A surface that mixes acidic loops, basic side chains and small hydrophobic patches poses a chemical problem: a binder must cover the greasy parts while leaving nearby charges paired or wet. Here that surface belonged to a Rad60/SUMO-like domain-containing protein from Kwoniella, and the binder was a helical miniprotein of 86 residues. All structures and binding outcomes below were computed predictions, not assay results.

Target sequence: MSASDSDSEPELLIEIQPTDGKAQMPFKVLPTTKFSKIFTAYEDRLNVDKGSYKYMYNGARIHRDGDSTPKMSEFKIGRQYVVEANLEQLGG

Starting binder: SEARARLRRMLVEYMRIVAPMERRLKRIARSGSSEAAYAAFEARLERVEYRILRRIWRWLKRNGLSKDLHFRWMNEVEAEFEAAEQ

Co-folded model of the target and the binder:
Amino acid sequence: MSASDSDSEPELLIEIQPTDGKAQMPFKVLPTTKFSKIFTAYEDRLNVDKGSYKYMYNGARIHRDGDSTPKMSEFKIGRQYVVEANLEQLGG
Amino acid sequence: SEARARLRRMLVEYMRIVAPMERRLKRIARSGSSEAAYAAFEARLERVEYRILRRIWRWLKRNGLSKDLHFRWMNEVEAEFEAAEQ
């Protein structure tokens, strides 16, 4: 509807940082954006299979298929957070 | 530059307003207050934060500066406030 005022969105920054040498990427998101959506966008951008990564913040897993949001993890607008992406081995 | 110095001052002002409110929110959590009391104050804090951040982001846009500059400097300002509370 009012898409022209996008620079005023209450965004926060999540950097997804893989441990397997793949590209790290920033995501500007709302606190209510599901982590599952963020992780799917990351996986799509890398063109890797869904479920290739285990996502961690401060030593705690964020489940890729859950309903959790940055707000539920107490992430705040205007701040930056690093989420680690650890490769899940599937017989490799 | 003058723009960078002004942005830093705005972020410092943001922390000066928000940090006491964050401390109060923690006290509410520790005091055994109701979930409703915590949620009400948390919502108030979020509105204050958004109002200030929106003003900063509009200033950045008017000056042709990226929000990436804000995110980068915010980390430094927050660290300074944490150190000062030592």
């Amino acid at each position: 509807m009012s898409a022209s005022d996008s620079d005023s969105e209450p965004e926060l920054l999540i950097e997804i940082q893989p441990t397997d040498g793949k590209a790290q990427m920033p995501f500007k998101v709302l606190p209510t954006t599901k982590f599952s959506k963020i992780f799917t966008a990351y996986e799509d951008r890398l063109n890797v299979d869904k479920g290739s990564y285990k996502y961690m913040y401060n030593g705690a897993r964020i489940h890729r298929d859950g309903d959790s949001t940055p707000k539920m993890s107490e992430f705040k607008i205007g701040r930056q957070y690093v989420v680690e992406a650890n490769l899940e081995q599937l017989g490799g | 530059s003058e723009a960078r110095a002004r942005l830093r001052r705005m972020l410092v002002e943001y922390m000066r307003i928000v940090a006491p409110m964050e401390r109060r929110l923690k006290r509410i959590a520790r005091s055994g207050s109701s979930e409703a009391a915590y949620a009400a104050f948390e919502a108030r804090l979020e509105r204050v934060e958004y109002r200030i951040l929106r003003r900063i982001w509009r200033w950045l846009k008017r000056n042709g500066l990226s929000k990436d500059l804000h995110f980068r400097w915010m980390n430094e300002v927050e660290a300074e406030f944490e150190a000062a509370e030592q």

Each mutant was made from the template, meaning the best design up to that point. Residues belong to the binder unless marked as the target's.

## Mutant 1: positions 14 and 42

Together, p.Tyr14Phe and p.Glu42Lys were predicted to help binding. In helix 1, Tyr14 had hydrogen-bonded to target Arg79, which Phe14, lacking the hydroxyl, only grazed. Position 42 in helix 2 made no lasting contact either way, although its charge reversal may have suited the acidic target. Neither mutation could be credited alone, and both entered the template.

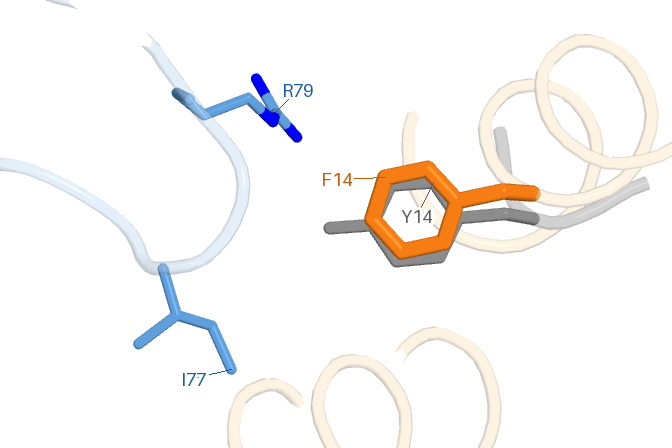
Mutation p.Tyr14Phe beside target Ile77 and Arg79, with the old side chain gray, the new one orange and target residues blue. These views use one predicted model apiece and draw its polar contacts as dashes; the text counts only contacts that most of the models share.

## Mutant 2: positions 18 and 57

The p.Val18Asp, p.Trp57His mutant was expected to bind far less tightly than the template. In helix 1, Asp18 formed a salt bridge with target Arg79, which valine had hardly reached. In helix 2, Trp57 had covered target Ser8 and Pro10, whereas histidine covered only the proline. Possibly the new ion pair could not repay the lost hydrophobic surface.

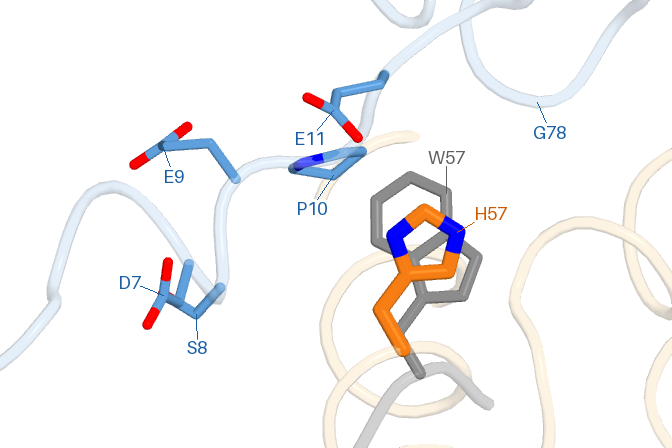
Mutation p.Trp57His beside target Ser8, Pro10 and Glu11.

## Mutant 3: position 57

With p.Trp57Phe, the prediction was simple: better binding. The ring moved from target Ser8 and Pro10 to target Pro10 and Glu11, and Lys42 now paired with target Glu74. Aromatic faces generally sit well against proline, but that alone did not explain a gain over tryptophan. The mutation was kept.

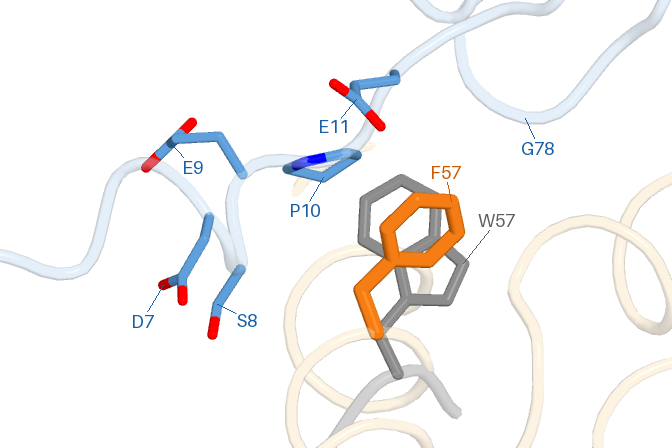
Mutation p.Trp57Phe beside target Ser8, Pro10 and Glu11.

## Mutant 4: positions 67 and 71

In the modelled complex, p.Lys67Phe with p.Phe71Leu bound far less favorably than the template. In helix 3, Phe67 gained packing against target Leu12 and Leu13 but gave up lysine's salt bridge to target Glu11 and its hydrogen bond to the target Asp7 backbone. Phe71 had spanned target Glu11, Leu12, Leu13, Lys28, Gly78 and Arg79, while leucine reached only target Leu13, Arg79 and Gln80. Either loss could have been responsible.

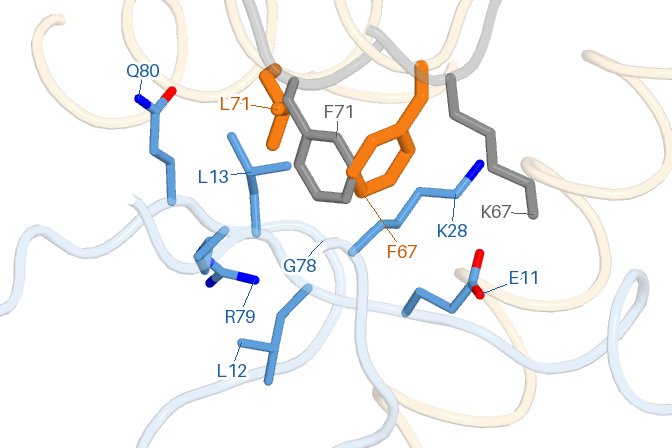
Mutations p.Lys67Phe and p.Phe71Leu beside target Glu11, Leu13 and Lys28.

## Mutant 5: positions 50 and 67

With p.Tyr50Ala and p.Lys67Arg, the predicted interaction suffered. Tyr50 in helix 2 had hydrogen-bonded to target Glu9 and rested against target Glu9, Pro10 and Ile77, of which alanine retained only the proline. Arg67 preserved the bridge to target Glu11, though not the backbone hydrogen bond, so the missing ring seemed the likelier cause.

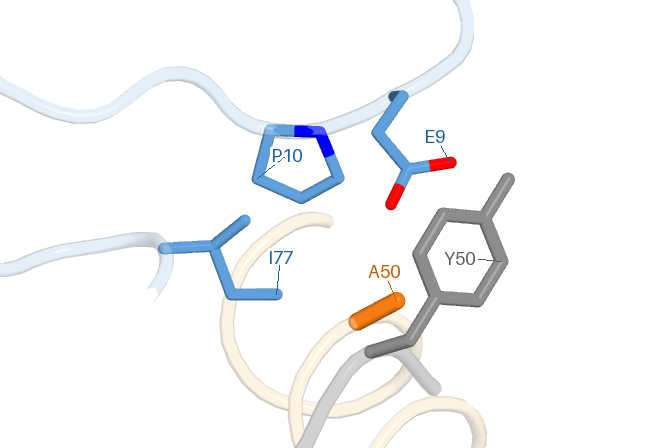
Mutation p.Tyr50Ala beside target Glu9, Pro10 and Ile77.

## Mutant 6: positions 39 and 59

The pair p.Ala39Lys and p.Trp59Tyr was classed as enhancing predicted affinity. Neither helix 2 position touched the target steadily, before or after, so the contacts offered no explanation. Both mutations joined the template.

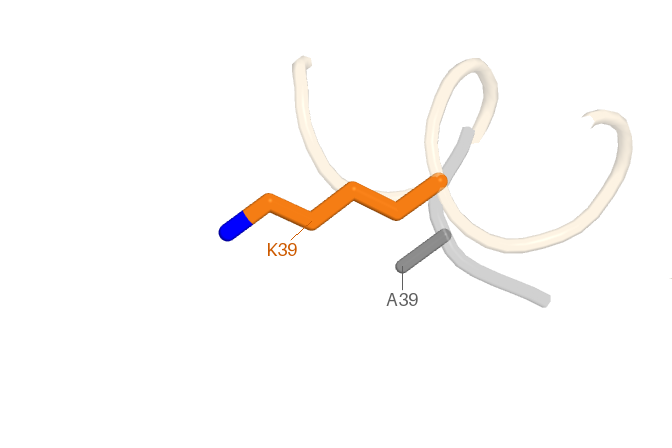
Mutation p.Ala39Lys, with no target residue near enough to draw.

## Mutant 7: positions 22 and 74

Together, p.Glu22Leu and p.Met74Ser were predicted to hinder binding greatly. Glu22 in helix 1 had bridged target Lys76 and Arg79, and Met74 in helix 3 had brushed target Gly78 and Arg79. Leucine cannot form salt bridges, but the mutant could not be placed reliably on the target, leaving the cause uncertain.

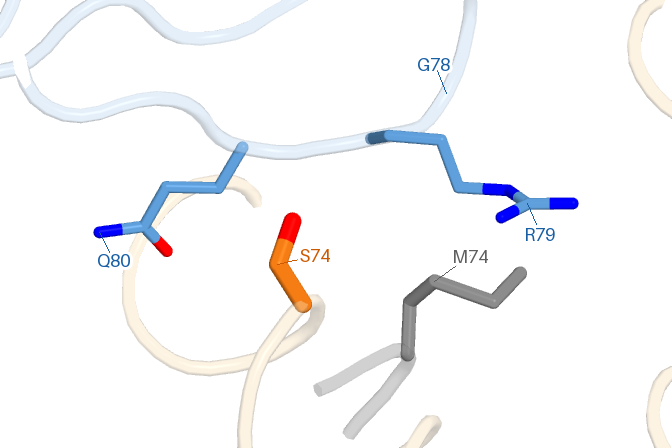
Mutation p.Met74Ser, overlaid on the template's pose, beside target Gly78, Arg79 and Gln80.

## Mutant 8: positions 57 and 67

The p.Phe57Met, p.Lys67Tyr mutant was expected to bind much more weakly than the template. Met57 still met target Pro10 but lost target Glu11, and Tyr67 offered that glutamate a hydrogen bond in place of a salt bridge. Both mutations may thus have loosened the hold on the same acidic residue.

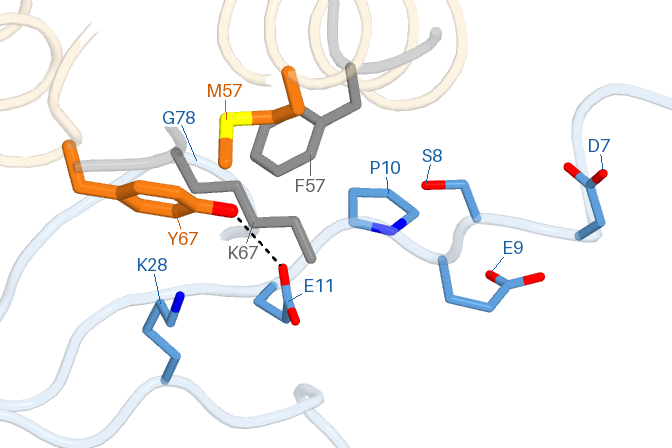
Mutations p.Phe57Met and p.Lys67Tyr beside target Pro10, Glu11 and Lys28.

## Mutant 9: positions 71 and 78

For p.Phe71Tyr with p.Glu78Asp, the prediction came down to worse binding. Tyr71 kept most of the ring's contacts but traded target Glu11 for target Gln80. Further along helix 3, Asp78 still paired with target Arg79 but no longer lay against it, plausibly because aspartate is a methylene shorter.

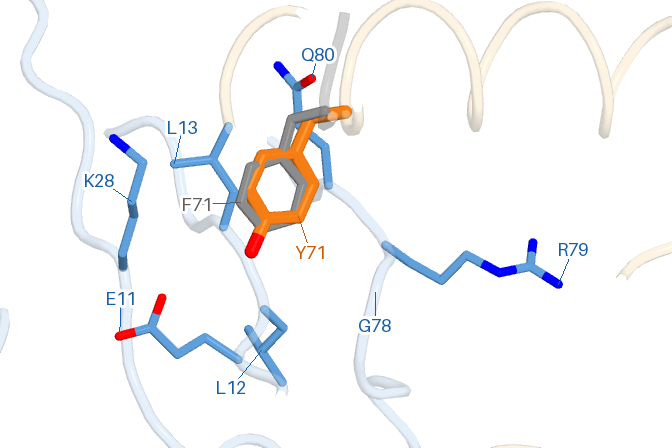
Mutation p.Phe71Tyr beside target Glu11, Leu13 and Gln80.

## Mutant 10: positions 72 and 73

In the modelled complex, p.Arg72Lys with p.Trp73Phe bound about as favorably as the template. These conservative helix 3 mutations involved no steady target contact, old or new, and were not kept.

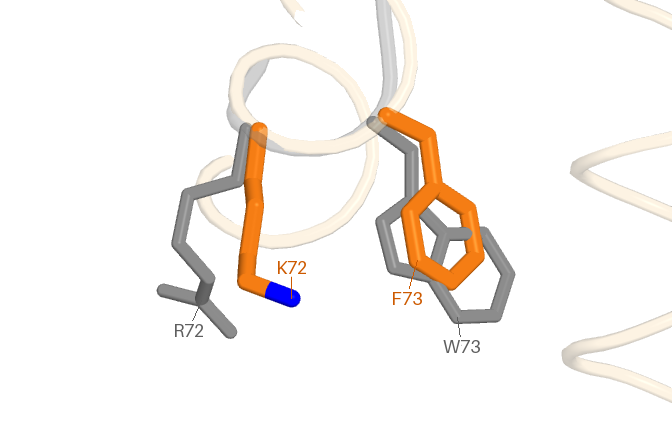
Mutations p.Arg72Lys and p.Trp73Phe, with no target residue near enough to draw.

## Mutant 11: positions 53 and 61

With p.Leu53Pro and p.Lys61Arg, the computed interaction weakened. Leu53 had nestled against target Pro10, Ile77 and Gly78, whereas proline met only the isoleucine. Arg61 skimmed target Ser8 instead of pairing with target Asp7. Proline lacks a backbone amide hydrogen and may also have distorted helix 2.

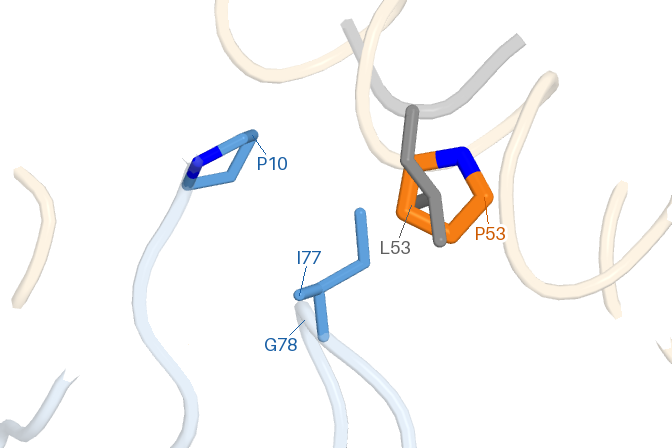
Mutation p.Leu53Pro beside target Pro10, Ile77 and Gly78.

## Mutant 12: positions 71 and 74

The pair p.Phe71Tyr and p.Met74Phe was classed as reducing predicted affinity. Tyr71 exchanged packing against target Glu11 for a hydrogen bond to its backbone. Phe74 pressed on target Arg79, which methionine had only brushed, and Glu78 lost its hold on that arginine. The new ring may have displaced a better partner, although Tyr71 had also featured in weaker mutant 9.

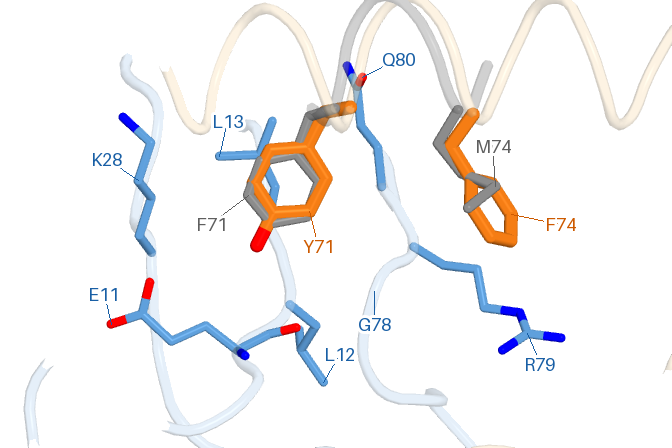
Mutations p.Phe71Tyr and p.Met74Phe beside target Glu11 and Arg79.

## Mutant 13: position 22

For this binder, p.Glu22Tyr was predicted to be roughly binding-neutral, and it was not kept. Packing against target Lys76 replaced the salt bridges to target Lys76 and Arg79. Those bridges therefore appeared replaceable, and their loss alone probably did not explain mutant 7.

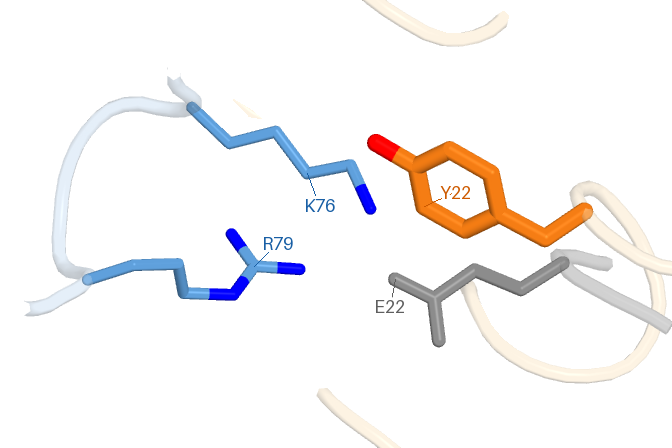
Mutation p.Glu22Tyr beside target Lys76 and Arg79.

## Mutant 14: position 57

Taken alone, p.Phe57Trp was expected to bind about as tightly as the template, which retained Phe57. Tryptophan kept target Pro10 and Glu11, added target Ser8 and Glu9, and hydrogen-bonded to the latter's backbone, all without evident gain. The advantage of phenylalanine in mutant 3 may have depended on the surrounding sequence.

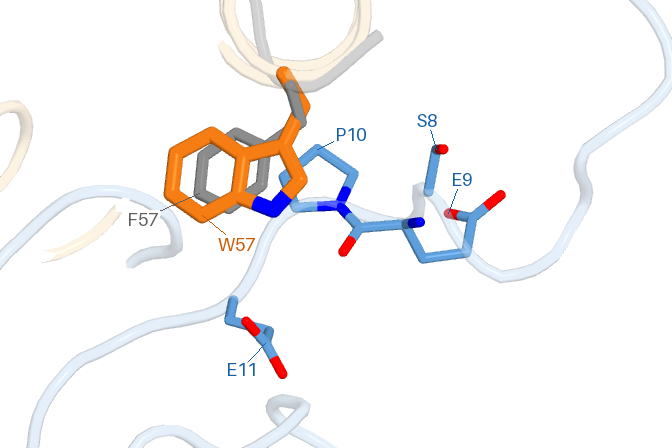
Mutation p.Phe57Trp beside target Ser8, Glu9, Pro10 and Glu11.

## Mutant 15: positions 18 and 67

For p.Val18Tyr with p.Lys67Trp, the upshot was far worse predicted binding. Tyr18 hydrogen-bonded to target Lys76, where valine had only grazed target Arg79. Trp67 stayed against target Lys28 but could not pair with target Glu11. As in mutants 4 and 8, removing this positive charge accompanied a large loss, though never in isolation.

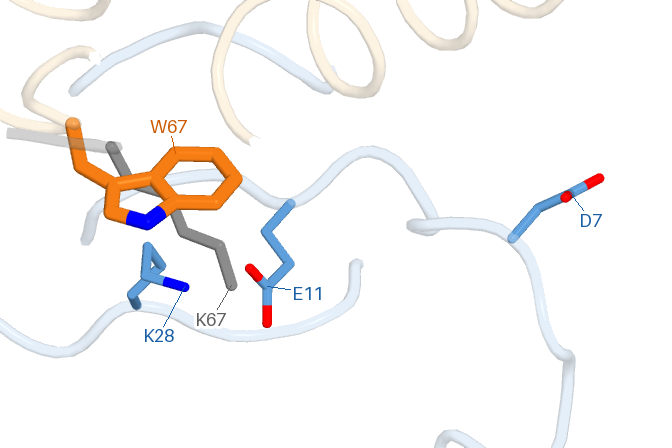
Mutation p.Lys67Trp beside target Asp7, Glu11 and Lys28.

## Mutant 16: position 61

In the modelled complex, p.Lys61Ser bound about as favorably as the template and was not kept. Serine lost the salt bridge to target Asp7 and made no steady contact instead. That ion pair was perhaps worth little, as is common when water competes for both charges.

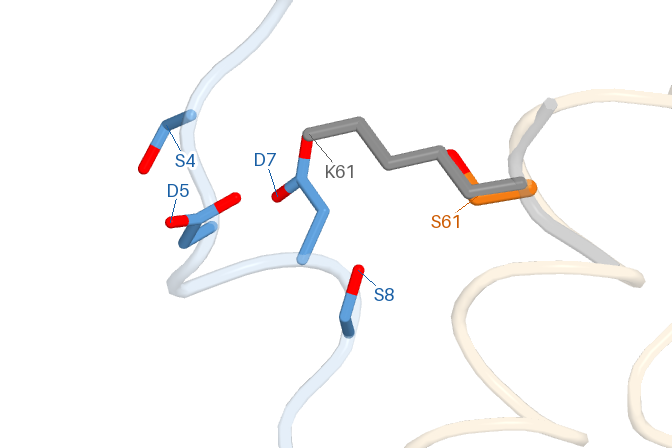
Mutation p.Lys61Ser beside target Asp5, Asp7 and Ser8.

## Mutant 17: positions 71 and 75

With p.Phe71Val and p.Asn75His, the predicted interaction suffered severely. In helix 3, Phe71 had covered the patch around target Leu12 and Leu13, and Asn75 had hydrogen-bonded to target Gln80. No trustworthy arrangement emerged for the mutant, so its contacts were unknown, but valine was plausibly too small to replace the ring.

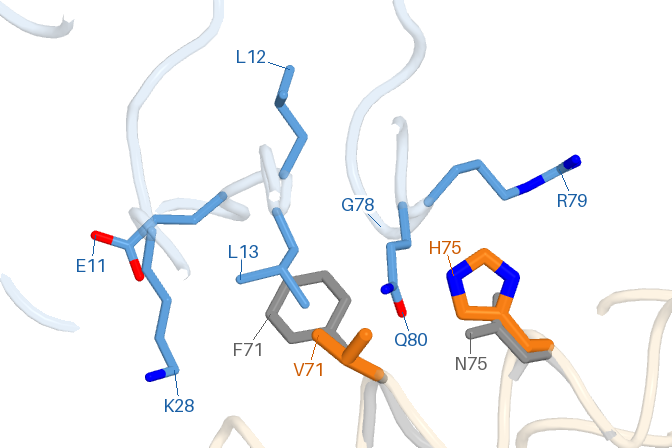
Mutations p.Phe71Val and p.Asn75His, overlaid on the template's pose, beside target Leu13, Arg79 and Gln80.

## What the predictions favored

The best design was mutant 6, carrying p.Tyr14Phe, p.Ala39Lys, p.Glu42Lys, p.Trp57Phe and p.Trp59Tyr. It was predicted to bind far better than the starting binder, with a confidently modelled interface.

Final binder: SEARARLRRMLVEFMRIVAPMERRLKRIARSGSSEAAYKAFKARLERVEYRILRRIFRYLKRNGLSKDLHFRWMNEVEAEFEAAEQ

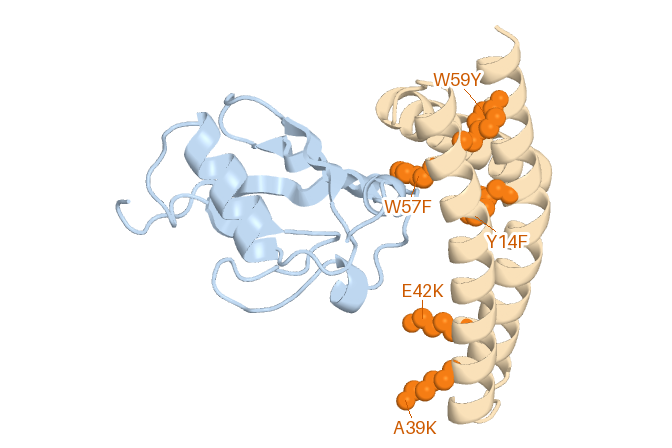
The final complex, with the target pale blue, the binder pale orange and side chains that differ from the start as orange spheres.

The predictions favored a hydrophobic center: Tyr50 and Leu53 against target Pro10 and Ile77, phenylalanine or tryptophan at 57 over target Pro10 and Glu11, and Phe71 across target Leu12, Leu13 and their neighbors. Around it, they favored a positive side chain at 67 for target Glu11 and glutamate at 78 for target Arg79. Lysines at 39 and 42 also accompanied gains. Most of these preferences were inferred from paired mutations.

The salt bridges from positions 22 and 61 appeared replaceable. The predictions argued against shrinking the central side chains, placing proline within helix 2, adding a hydroxyl to Phe71, or trading the charge at 67 for an aromatic ring.